# Reshaping a nanobody against a bacterial PIN domain protein

The target, a bacterial PIN domain-containing protein: MKFYAVIDTNVIVSALLKWNSVPGVVLQAVFNGFVVPVYNDEILNEYRNVLNRPKFGFSSELISETISQIESLGVMENALETVAEAMPDPKDIVFYSIALSHGKTAETHLVTGNVKHFPANPIVVTPRQMLDILCM

The starting nanobody (VHH): QVQLQESGGGLVQAGGSLRLSCAASGSIDDDYVLGWYRQAPGKLRELVAAILPLDVIMYADSVKGRFTISRDNAKNTVYLQMNSLKAEDTAVYYCNAQYSTPSRMRNYWGQGTQVTVSS

This is the structural model for those sequences.
């Protein structure tokens, strides 16, 4: 069974801050081909903008390699599913919309540390829950 | 540089058991993703089982409950215990060790060991 995931930016930040952690293992599952990342251009731009924030101290090489690997190992989803639910952070809409859209063709999750920022939907999972799904 | 060598393959009757071993020539630690893959003739190579960091263990649906992946760090060895073997398990089995960070990927494969399950 192939697993697809839209990965919230904060999961990538947490992984890069501590590679040997639950978010880090999620990203390692992506890099080793166990999870196919799903994205669009807006999501990739969000990755670039957030990972480049000076407070994180990530090198430009680390950021570019991380994003390049996600791009090469993942799939572009361009269709946006309509989201009727109000969401506290407008930037989260595209992550949820893309996960819903790709979910029409394949089992797709949205992986986030902030589940409460999204509508109540079983596709929205924490990093730990994503690893539990991989082990089922 | 890691070199991997599989052993333990062979001919076995359906319902039987085999234990595959994969000896590593270089150090493999808890940060590696360790796996067993298999490839039957005319088929794509498929995952059988993997150990990710933090002891996250994955199995292909077709082998769950029958196969067990394990590691022995003191012996620098990865195992695949295969029970209740079926004809569909016939394949070349490959050991794999991956160490990947965003800035460095290391991926090592063994030469493979043949497992043949007769009906």
């Amino acid at each position: 069974m192939k697993f697809y995931a839209v990965i919230d930016t904060n999961v990538i930040v947490s992984a890069l801050l501590k590679w040997n952690s639950v978010p880090g293992v999620v990203l390692q599952a992506v890099f080793n081909g166990f999870v196919v990342p799903v994205y669009n251009d807006e999501i990739l731009n969000e990755y670039r903008n957030v990972l480049n924030r000076p407070k994180f101290g990530f090198s430009s090489e680390l950021i570019s390699e991380t994003i390049s690997q996600i791009e090469s190992l993942g799939v572009m989803e361009n269709a946006l599913e309509t989201v009727a639910e109000a969401m506290p952070d407008p930037k989260d809409i595209v992550f949820y919309s893309i996960a819903l859209s790709h979910g029409k063709t394949a089992e797709t999750h949205l992986v986030t540390g902030n589940v409460k920022h999204f509508p109540a939907n079983p596709i929205v999972v924490t990093p730990r829950q994503m690893l539990d799904i991989l082990c089922m | 540089q890691v070199q991997l060598q599989e052993s333990g393959g062979g001919l076995v009757q359906a319902g039987g058991s085999l234990r595959l071993s994969c000896a590593a020539s270089g150090s493999i630690d808890d940060d590696y993703v360790l796996g067993w893959y298999r490839q039957a003739p005319g088929k794509l190579r498929e995952l059988v089982a993997a150990i990710l960091p933090l002891d996250v263990i994955m199995y292909a649906d077709s082998v769950k409950g029958r196969f067990t992946i394990s590691r022995d760090n003191a012996k620098n060895t990865v195992y695949l215990q295969m029970n209740s073997l079926k004809a569909e398990d016939t394949a070349v089995y490959y050991c794999n060790a991956q160490y990947s960070t965003p800035s460095r990927m290391r991926n090592y494969w063994g030469q493979g060991t043949q497992v043949t399950v007769s009906s």

The site comprised a helical face of the target, including V25, Q28, A29 and N32, and nearby loops carrying W19, N20 and F34. The nanobody's CDR2 lay across target V25 and F34, while its CDR3 reached W19 and L62. Residues are numbered sequentially along each chain, without an antibody numbering scheme. All structures and binding effects described here were computed, not measured. Each mutant was built from, and compared with, the best design so far, called the working design.

## L54->F/Q98->P

This mutant underperformed the starting nanobody by a wide margin in silico. In CDR2, L54 had rested against target S21, V22 and V25; phenylalanine reached N20 but left V22. In CDR3, proline almost gave up the contact Q98 had made with target N32. Binder V33 and L52 also lost target F34, so the disturbance spread beyond the changed positions.

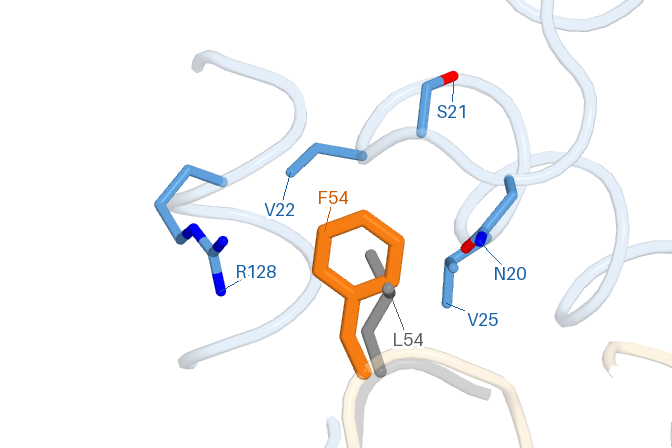
L54->F beside target N20, S21, V22 and V25, with the old side chain gray, the new one orange and target residues blue. The close-ups each come from a single predicted structure, whose polar contacts are dashed; the text counts only contacts that most of the models share.

## L52->S/M58->W

The calculation disfavored this pair of CDR2 changes. Binder L52 had covered target V25, A29 and F34, whereas the small, polar serine touched only V25. Tryptophan at 58 spread over the vacated surface, abandoning target L134, and the nanobody shifted. The large ring apparently did not make up for the original packing.

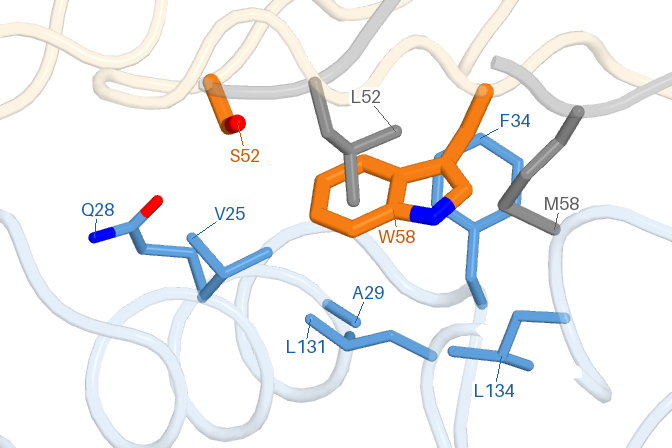
L52->S/M58->W with target V25, Q28, A29, F34 and L134.

## L52->F

Phenylalanine at 52 was expected to enhance affinity, and this mutant became the working design. The ring kept leucine's contacts with target V25, A29 and F34 and extended to Q28 and N32. Its broad, flat face probably covered this partly nonpolar patch more completely. Elsewhere, binder D31 gained a hydrogen bond to target N20, and framework D61 gained one to the backbone of target M1.

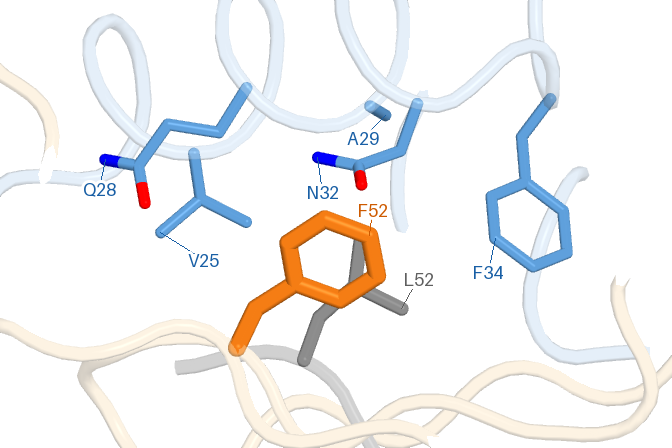
L52->F among target V25, Q28, A29, N32 and F34.

## Y59->G

Glycine at this CDR2 position underperformed the working design in silico. Y59 had only grazed target F34, and glycine only grazed M136, so direct contacts explained little. Glycine makes a backbone more flexible and may have loosened the support for CDR2: binder F52 lost target N32, and D61 lost its bond to target M1.

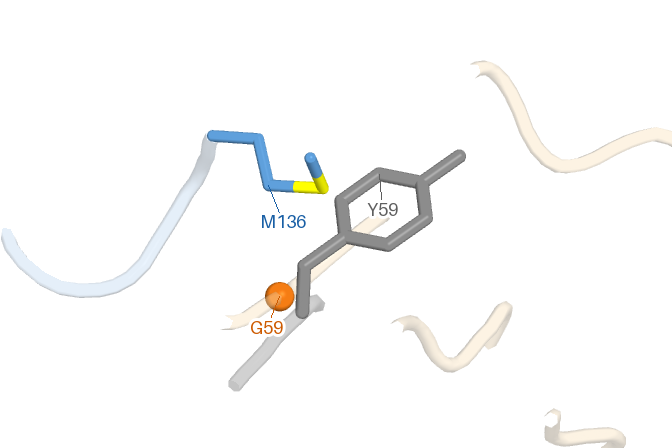
Y59->G near target M136.

## F52->Q/L54->T/Y59->V

Together, these changes were expected to reduce affinity sharply. Glutamine at 52 kept target V25 and Q28 but left A29, N32 and F34. The shorter, more polar threonine at 54 lost leucine's packing on target S21, V22 and V25, while position 59 stayed peripheral. The binding pose moved, perhaps because neighboring nonpolar contacts were weakened at once.

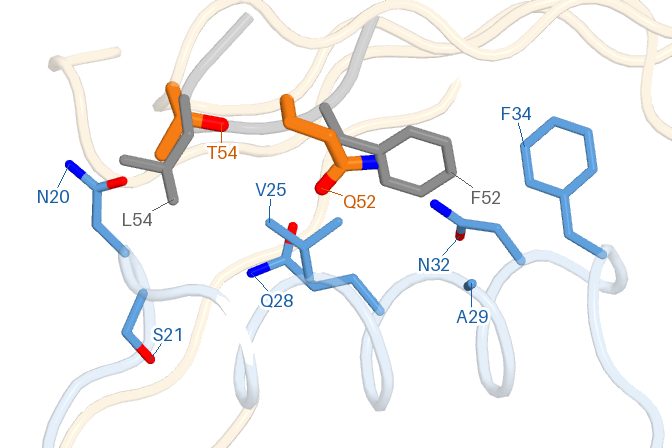
F52->Q/L54->T with target S21, V25, Q28, A29 and F34.

## Q98->S

The calculation disfavored serine at this CDR3 position. In the working design, Q98 formed a hydrogen bond to target N32, which serine scarcely reached. With no other contacts altered, the likely cause was a side chain too short to partner the asparagine's amide.

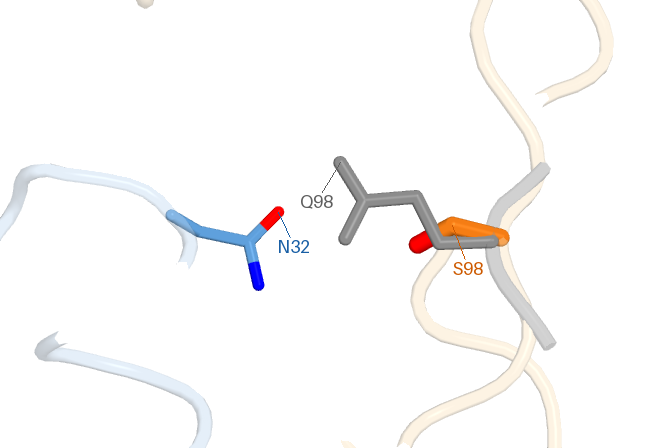
Q98->S opposite target N32.

## D31->H/P53->Y/S100->L

This mutant underperformed in silico. Histidine in CDR1 lost the hydrogen bond from D31 to target N20. Tyrosine at 53 reached target W19 and made a backbone hydrogen bond to Q28, while leucine at 100 traded a backbone bond to W19 for packing on W19 and L62. Binder P102 lost target L16, W19 and L62, suggesting that the bulkier newcomers had displaced the tip of CDR3.

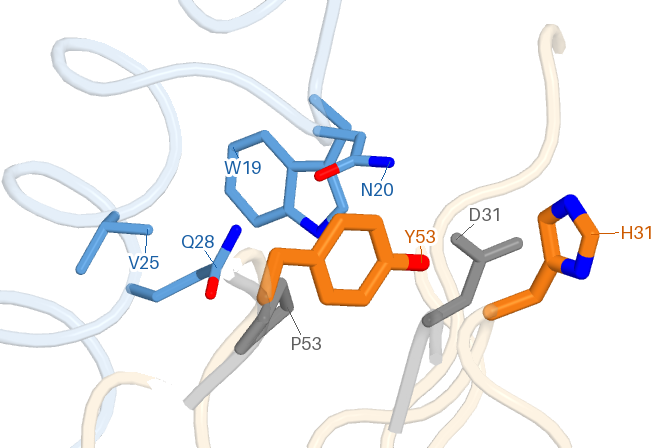
D31->H/P53->Y with target W19, N20, V25 and Q28.

## I57->R/M58->W

A reduction in affinity was expected for this CDR2 pair. Arginine at 57, like isoleucine, hardly met target C135. Tryptophan retained methionine's contacts with target F34 and L134 but lost A29, and the hydrogen bonds from binder D31 and D61 disappeared. The rigid ring may have fitted less readily than flexible methionine, although the arginine could also have contributed.

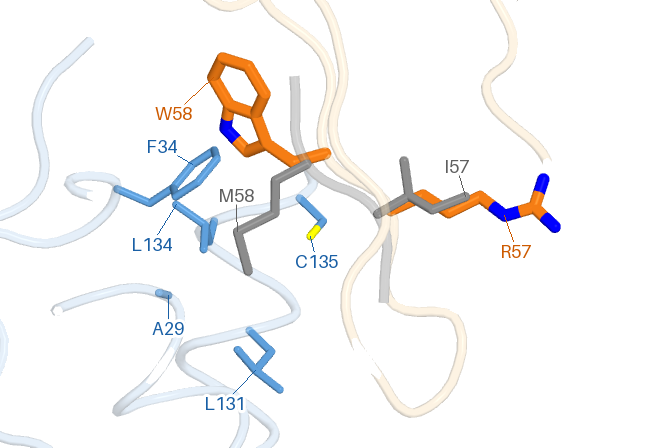
I57->R/M58->W near target A29, F34, L134 and C135.

## Y59->V/S100->T/S103->R

The calculation strongly disfavored this combination. Valine at 59 made no lasting contact. In CDR3, threonine lost the backbone hydrogen bond from S100 to target W19, and arginine lost the packing of S103 on target L62 without forming a salt bridge to nearby E65. Binder P102 also left target L16 and W19, so CDR3 seemed to have loosened without gaining another hold.

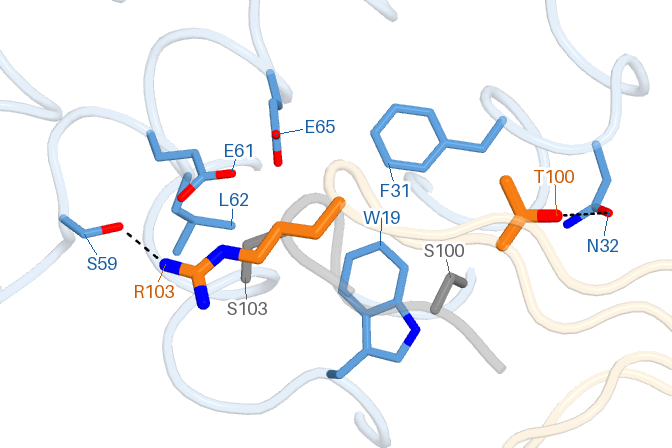
S100->T/S103->R near target W19, S59, L62 and E65.

## F52->W/M58->V/P102->A

This mutant fell far below the working design in silico. Tryptophan at 52 touched the same target residues as phenylalanine. Valine at 58, however, kept only target F34, losing A29 and L134, and alanine at 102 surrendered nearly all of proline's packing on target L16, W19, F31, L62 and E65. The smaller side chains were plausible causes, though neither was tested alone.

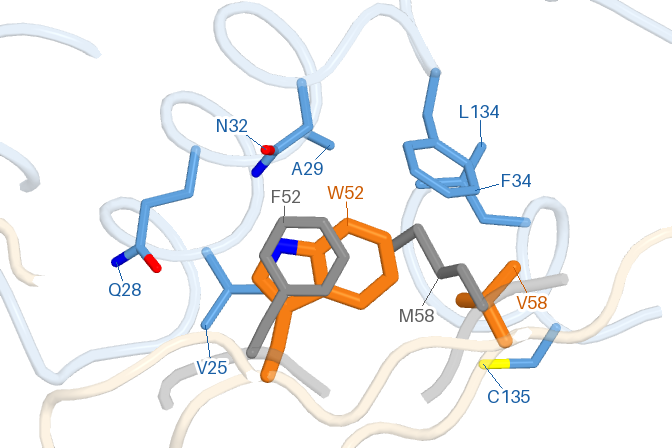
F52->W/M58->V with target V25, A29, N32, F34 and L134.

## V33->I/P102->R

The calculation favored this mutant, which became the working design. In CDR1, the longer isoleucine packed against target Q28, which valine had only brushed. Arginine at 102 left target F31 and E65 but kept L16, W19 and L62 and added a hydrogen bond to the L16 backbone. Its aliphatic stem and polar tip could plausibly serve both purposes, but the gain belonged to the pair.

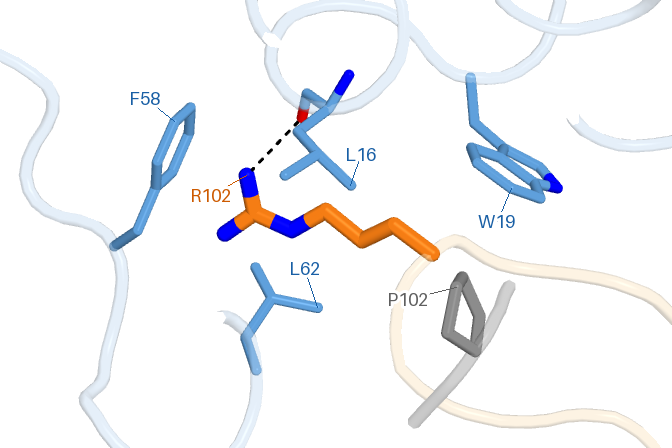
P102->R with target L16, W19, F58 and L62, the old binder laid onto the new pose.

## I33->V/P53->T/S100->V

This mutant outperformed the working design in silico and replaced it. Threonine at 53 kept proline's packing on target N20 and Q28 and added hydrogen bonds to Q28 and the W19 backbone. Unlike proline, it offered a hydroxyl and a backbone NH. Valine at 100 exchanged serine's hydrogen bonds to target W19 for nonpolar packing, and the restored V33 touched both W19 and Q28.

The surroundings adjusted too. Binder D31 and L54 gained backbone hydrogen bonds to target W19 and N20, respectively, and Y37 bonded to target N32. Binder R102 left target L16 and W19 for the loop spanning F56 to S59. The benefit may have come from this whole rearrangement.

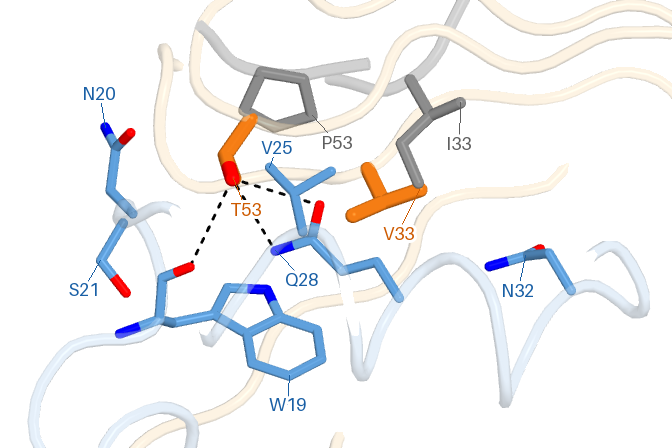
I33->V/P53->T with target W19, N20, V25 and Q28.

## L54->I/Y59->R/M105->G

These changes were expected to reduce affinity. Isoleucine at 54 preserved leucine's contacts, and arginine at 59 remained marginal. The clearest loss was in CDR3, where M105 had packed on target F31, L62, E65 and T66 and glycine offered only a backbone hydrogen bond to E65. Uncovering that patch was the likeliest explanation.

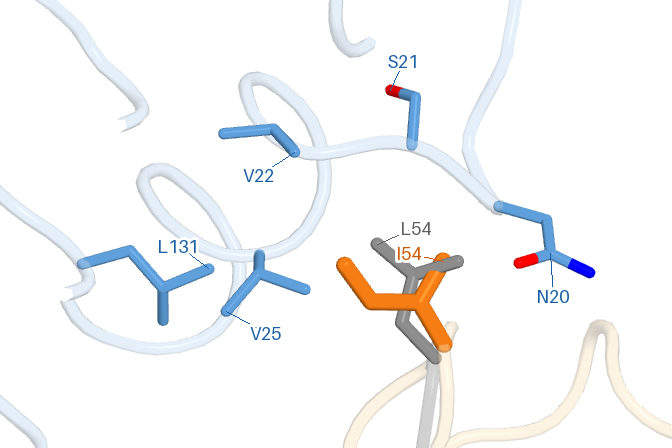
L54->I beside target N20, S21, V22 and V25.

## Y59->L

Leucine at 59 performed about as well as tyrosine in silico, and the working design was kept. Both side chains merely skimmed target F34. Given the earlier glycine result, the position seemed to benefit from a substantial side chain without requiring a ring.

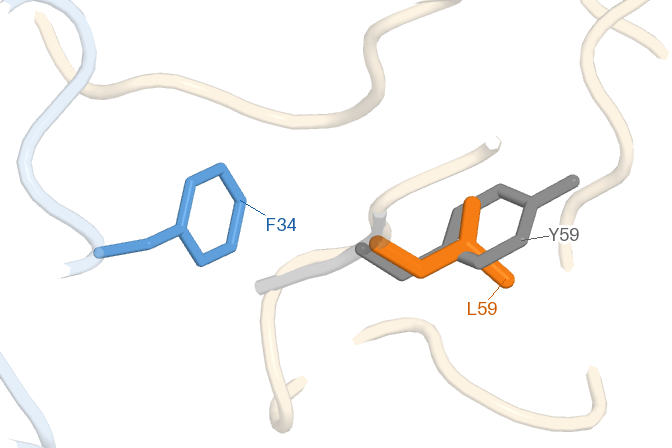
Y59->L near target F34.

## V100->M

The calculation showed no clear preference for methionine here, so valine stayed. The longer side chain reached beyond target W19 to L16 and L62, but binder D31 and V33 lost their contacts with W19. The gains and losses may have canceled.

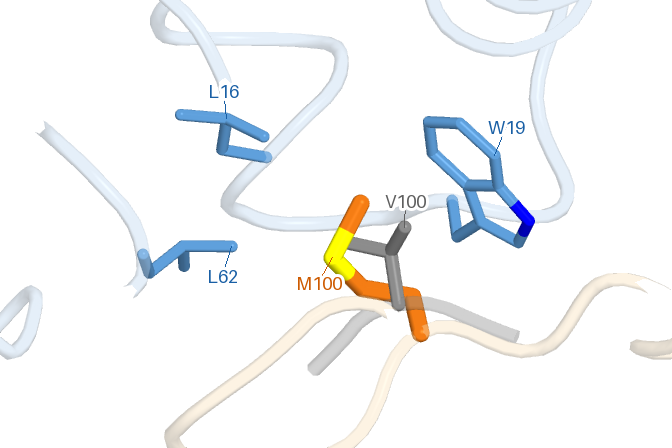
V100->M with target L16, W19 and L62.

## F52->Q/Y59->I

Little change in affinity was expected, and this pair was not adopted. Glutamine at 52 lost target A29 and F34 but formed a hydrogen bond to N32, as binder Y37 and Q98 lost theirs. Binder M58 picked up target A29, and isoleucine at 59 stayed peripheral. Glutamine had earlier appeared in a strongly disfavored mutant; here its new bond, the retained L54 and the contacts of T53 may have made it tolerable.

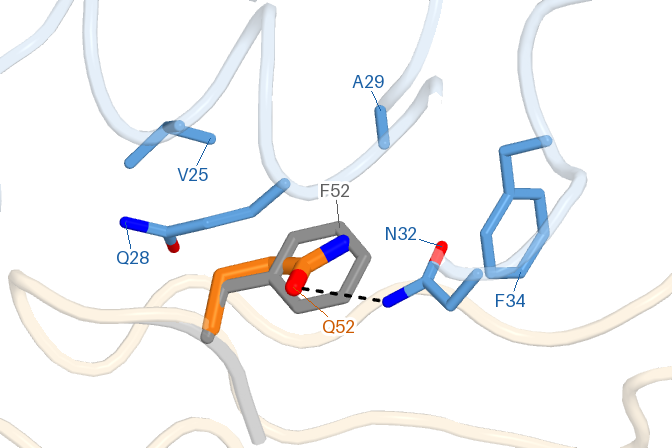
F52->Q with target V25, Q28, A29, N32 and F34.

## V33->Y/R102->V

This mutant was roughly level with the working design in silico and was set aside. Tyrosine at 33 left target W19, kept Q28 and hydrogen-bonded to N32. Valine at 102 lost arginine's bond to the target F56 backbone but retained packing on target F58 and the backbone pairing with S59. Arginine's charged tip therefore seemed dispensable in this setting.

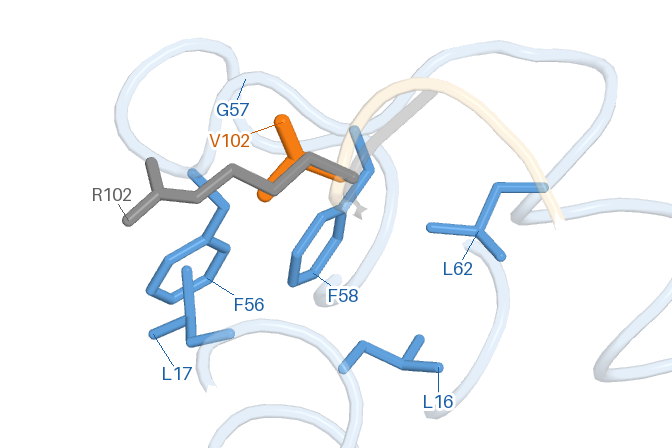
R102->V near target F56, G57, F58 and L62.

## D30->T/F52->H

The calculation neither favored nor disfavored this pair, leaving the working design unchanged. Threonine in CDR1 lost the backbone hydrogen bond from D30 to target N20. Histidine at 52 kept ring contacts with target V25, Q28 and F34 and bonded to N32, while the bonds from binder Y37 and Q98 disappeared. Once again, target N32 appeared able to exchange partners.

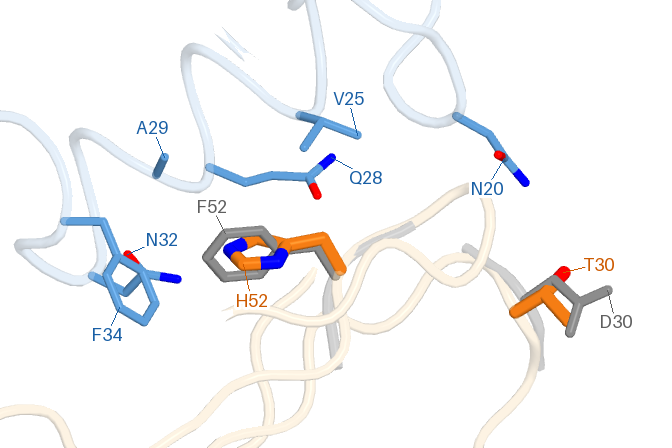
D30->T/F52->H with target N20, V25, Q28, N32 and F34.

## The resulting design

The best design overall came from the I33->V/P53->T/S100->V mutant: QVQLQESGGGLVQAGGSLRLSCAASGSIDDDYVLGWYRQAPGKLRELVAAIFTLDVIMYADSVKGRFTISRDNAKNTVYLQMNSLKAEDTAVYYCNAQYVTRSRMRNYWGQGTQVTVSS

It differed from the start by L52->F/P53->T/S100->V/P102->R. It far outperformed the starting nanobody in silico, and its interface was predicted with confidence.

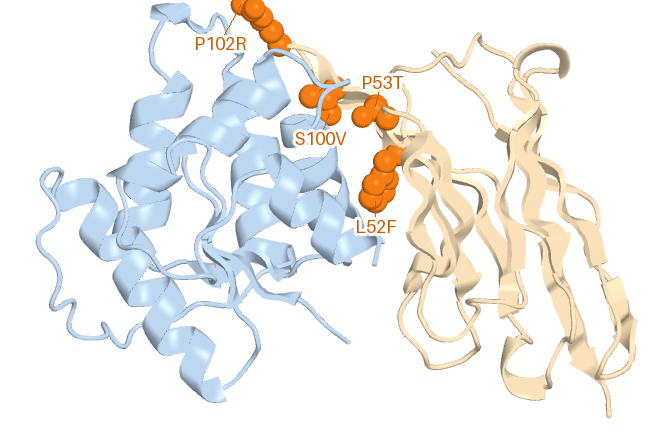
The final complex, with the target pale blue, the binder pale orange and side chains that differ from the start as orange spheres.

## What this target wants from a binder

The predictions favored nonpolar cover for the target surface running from V22 and V25 to F34 and L134, supplied by binder F52, L54 and M58. Phenylalanine at 52 was the only change shown to help on its own, although glutamine and histidine, both bonding to target N32, were tolerated in later combinations. Every mutant altering L54 or M58 was disfavored, always with other changes present.

Around target W19, N20 and Q28, the favored arrangement combined hydrogen bonds from binder D30, D31 and T53 with a nonpolar side chain, valine or methionine, at 100. Target N32 appeared to need polar partners long enough to reach it, such as binder Q98 and Y37. Further along CDR3, the best design placed M105 on target F31 and L62 and paired the backbone at 102 with target S59, with either arginine or valine tolerated there.

The predictions argued against serine at binder position 98, glycine at 59, and combinations that stripped away nonpolar packing, such as those with alanine at 102 or glycine at 105. Extra bulk alone was not rewarded: mutants with tryptophan at 52 or 58 were disfavored, and methionine's longer reach at 100 brought no clear predicted gain.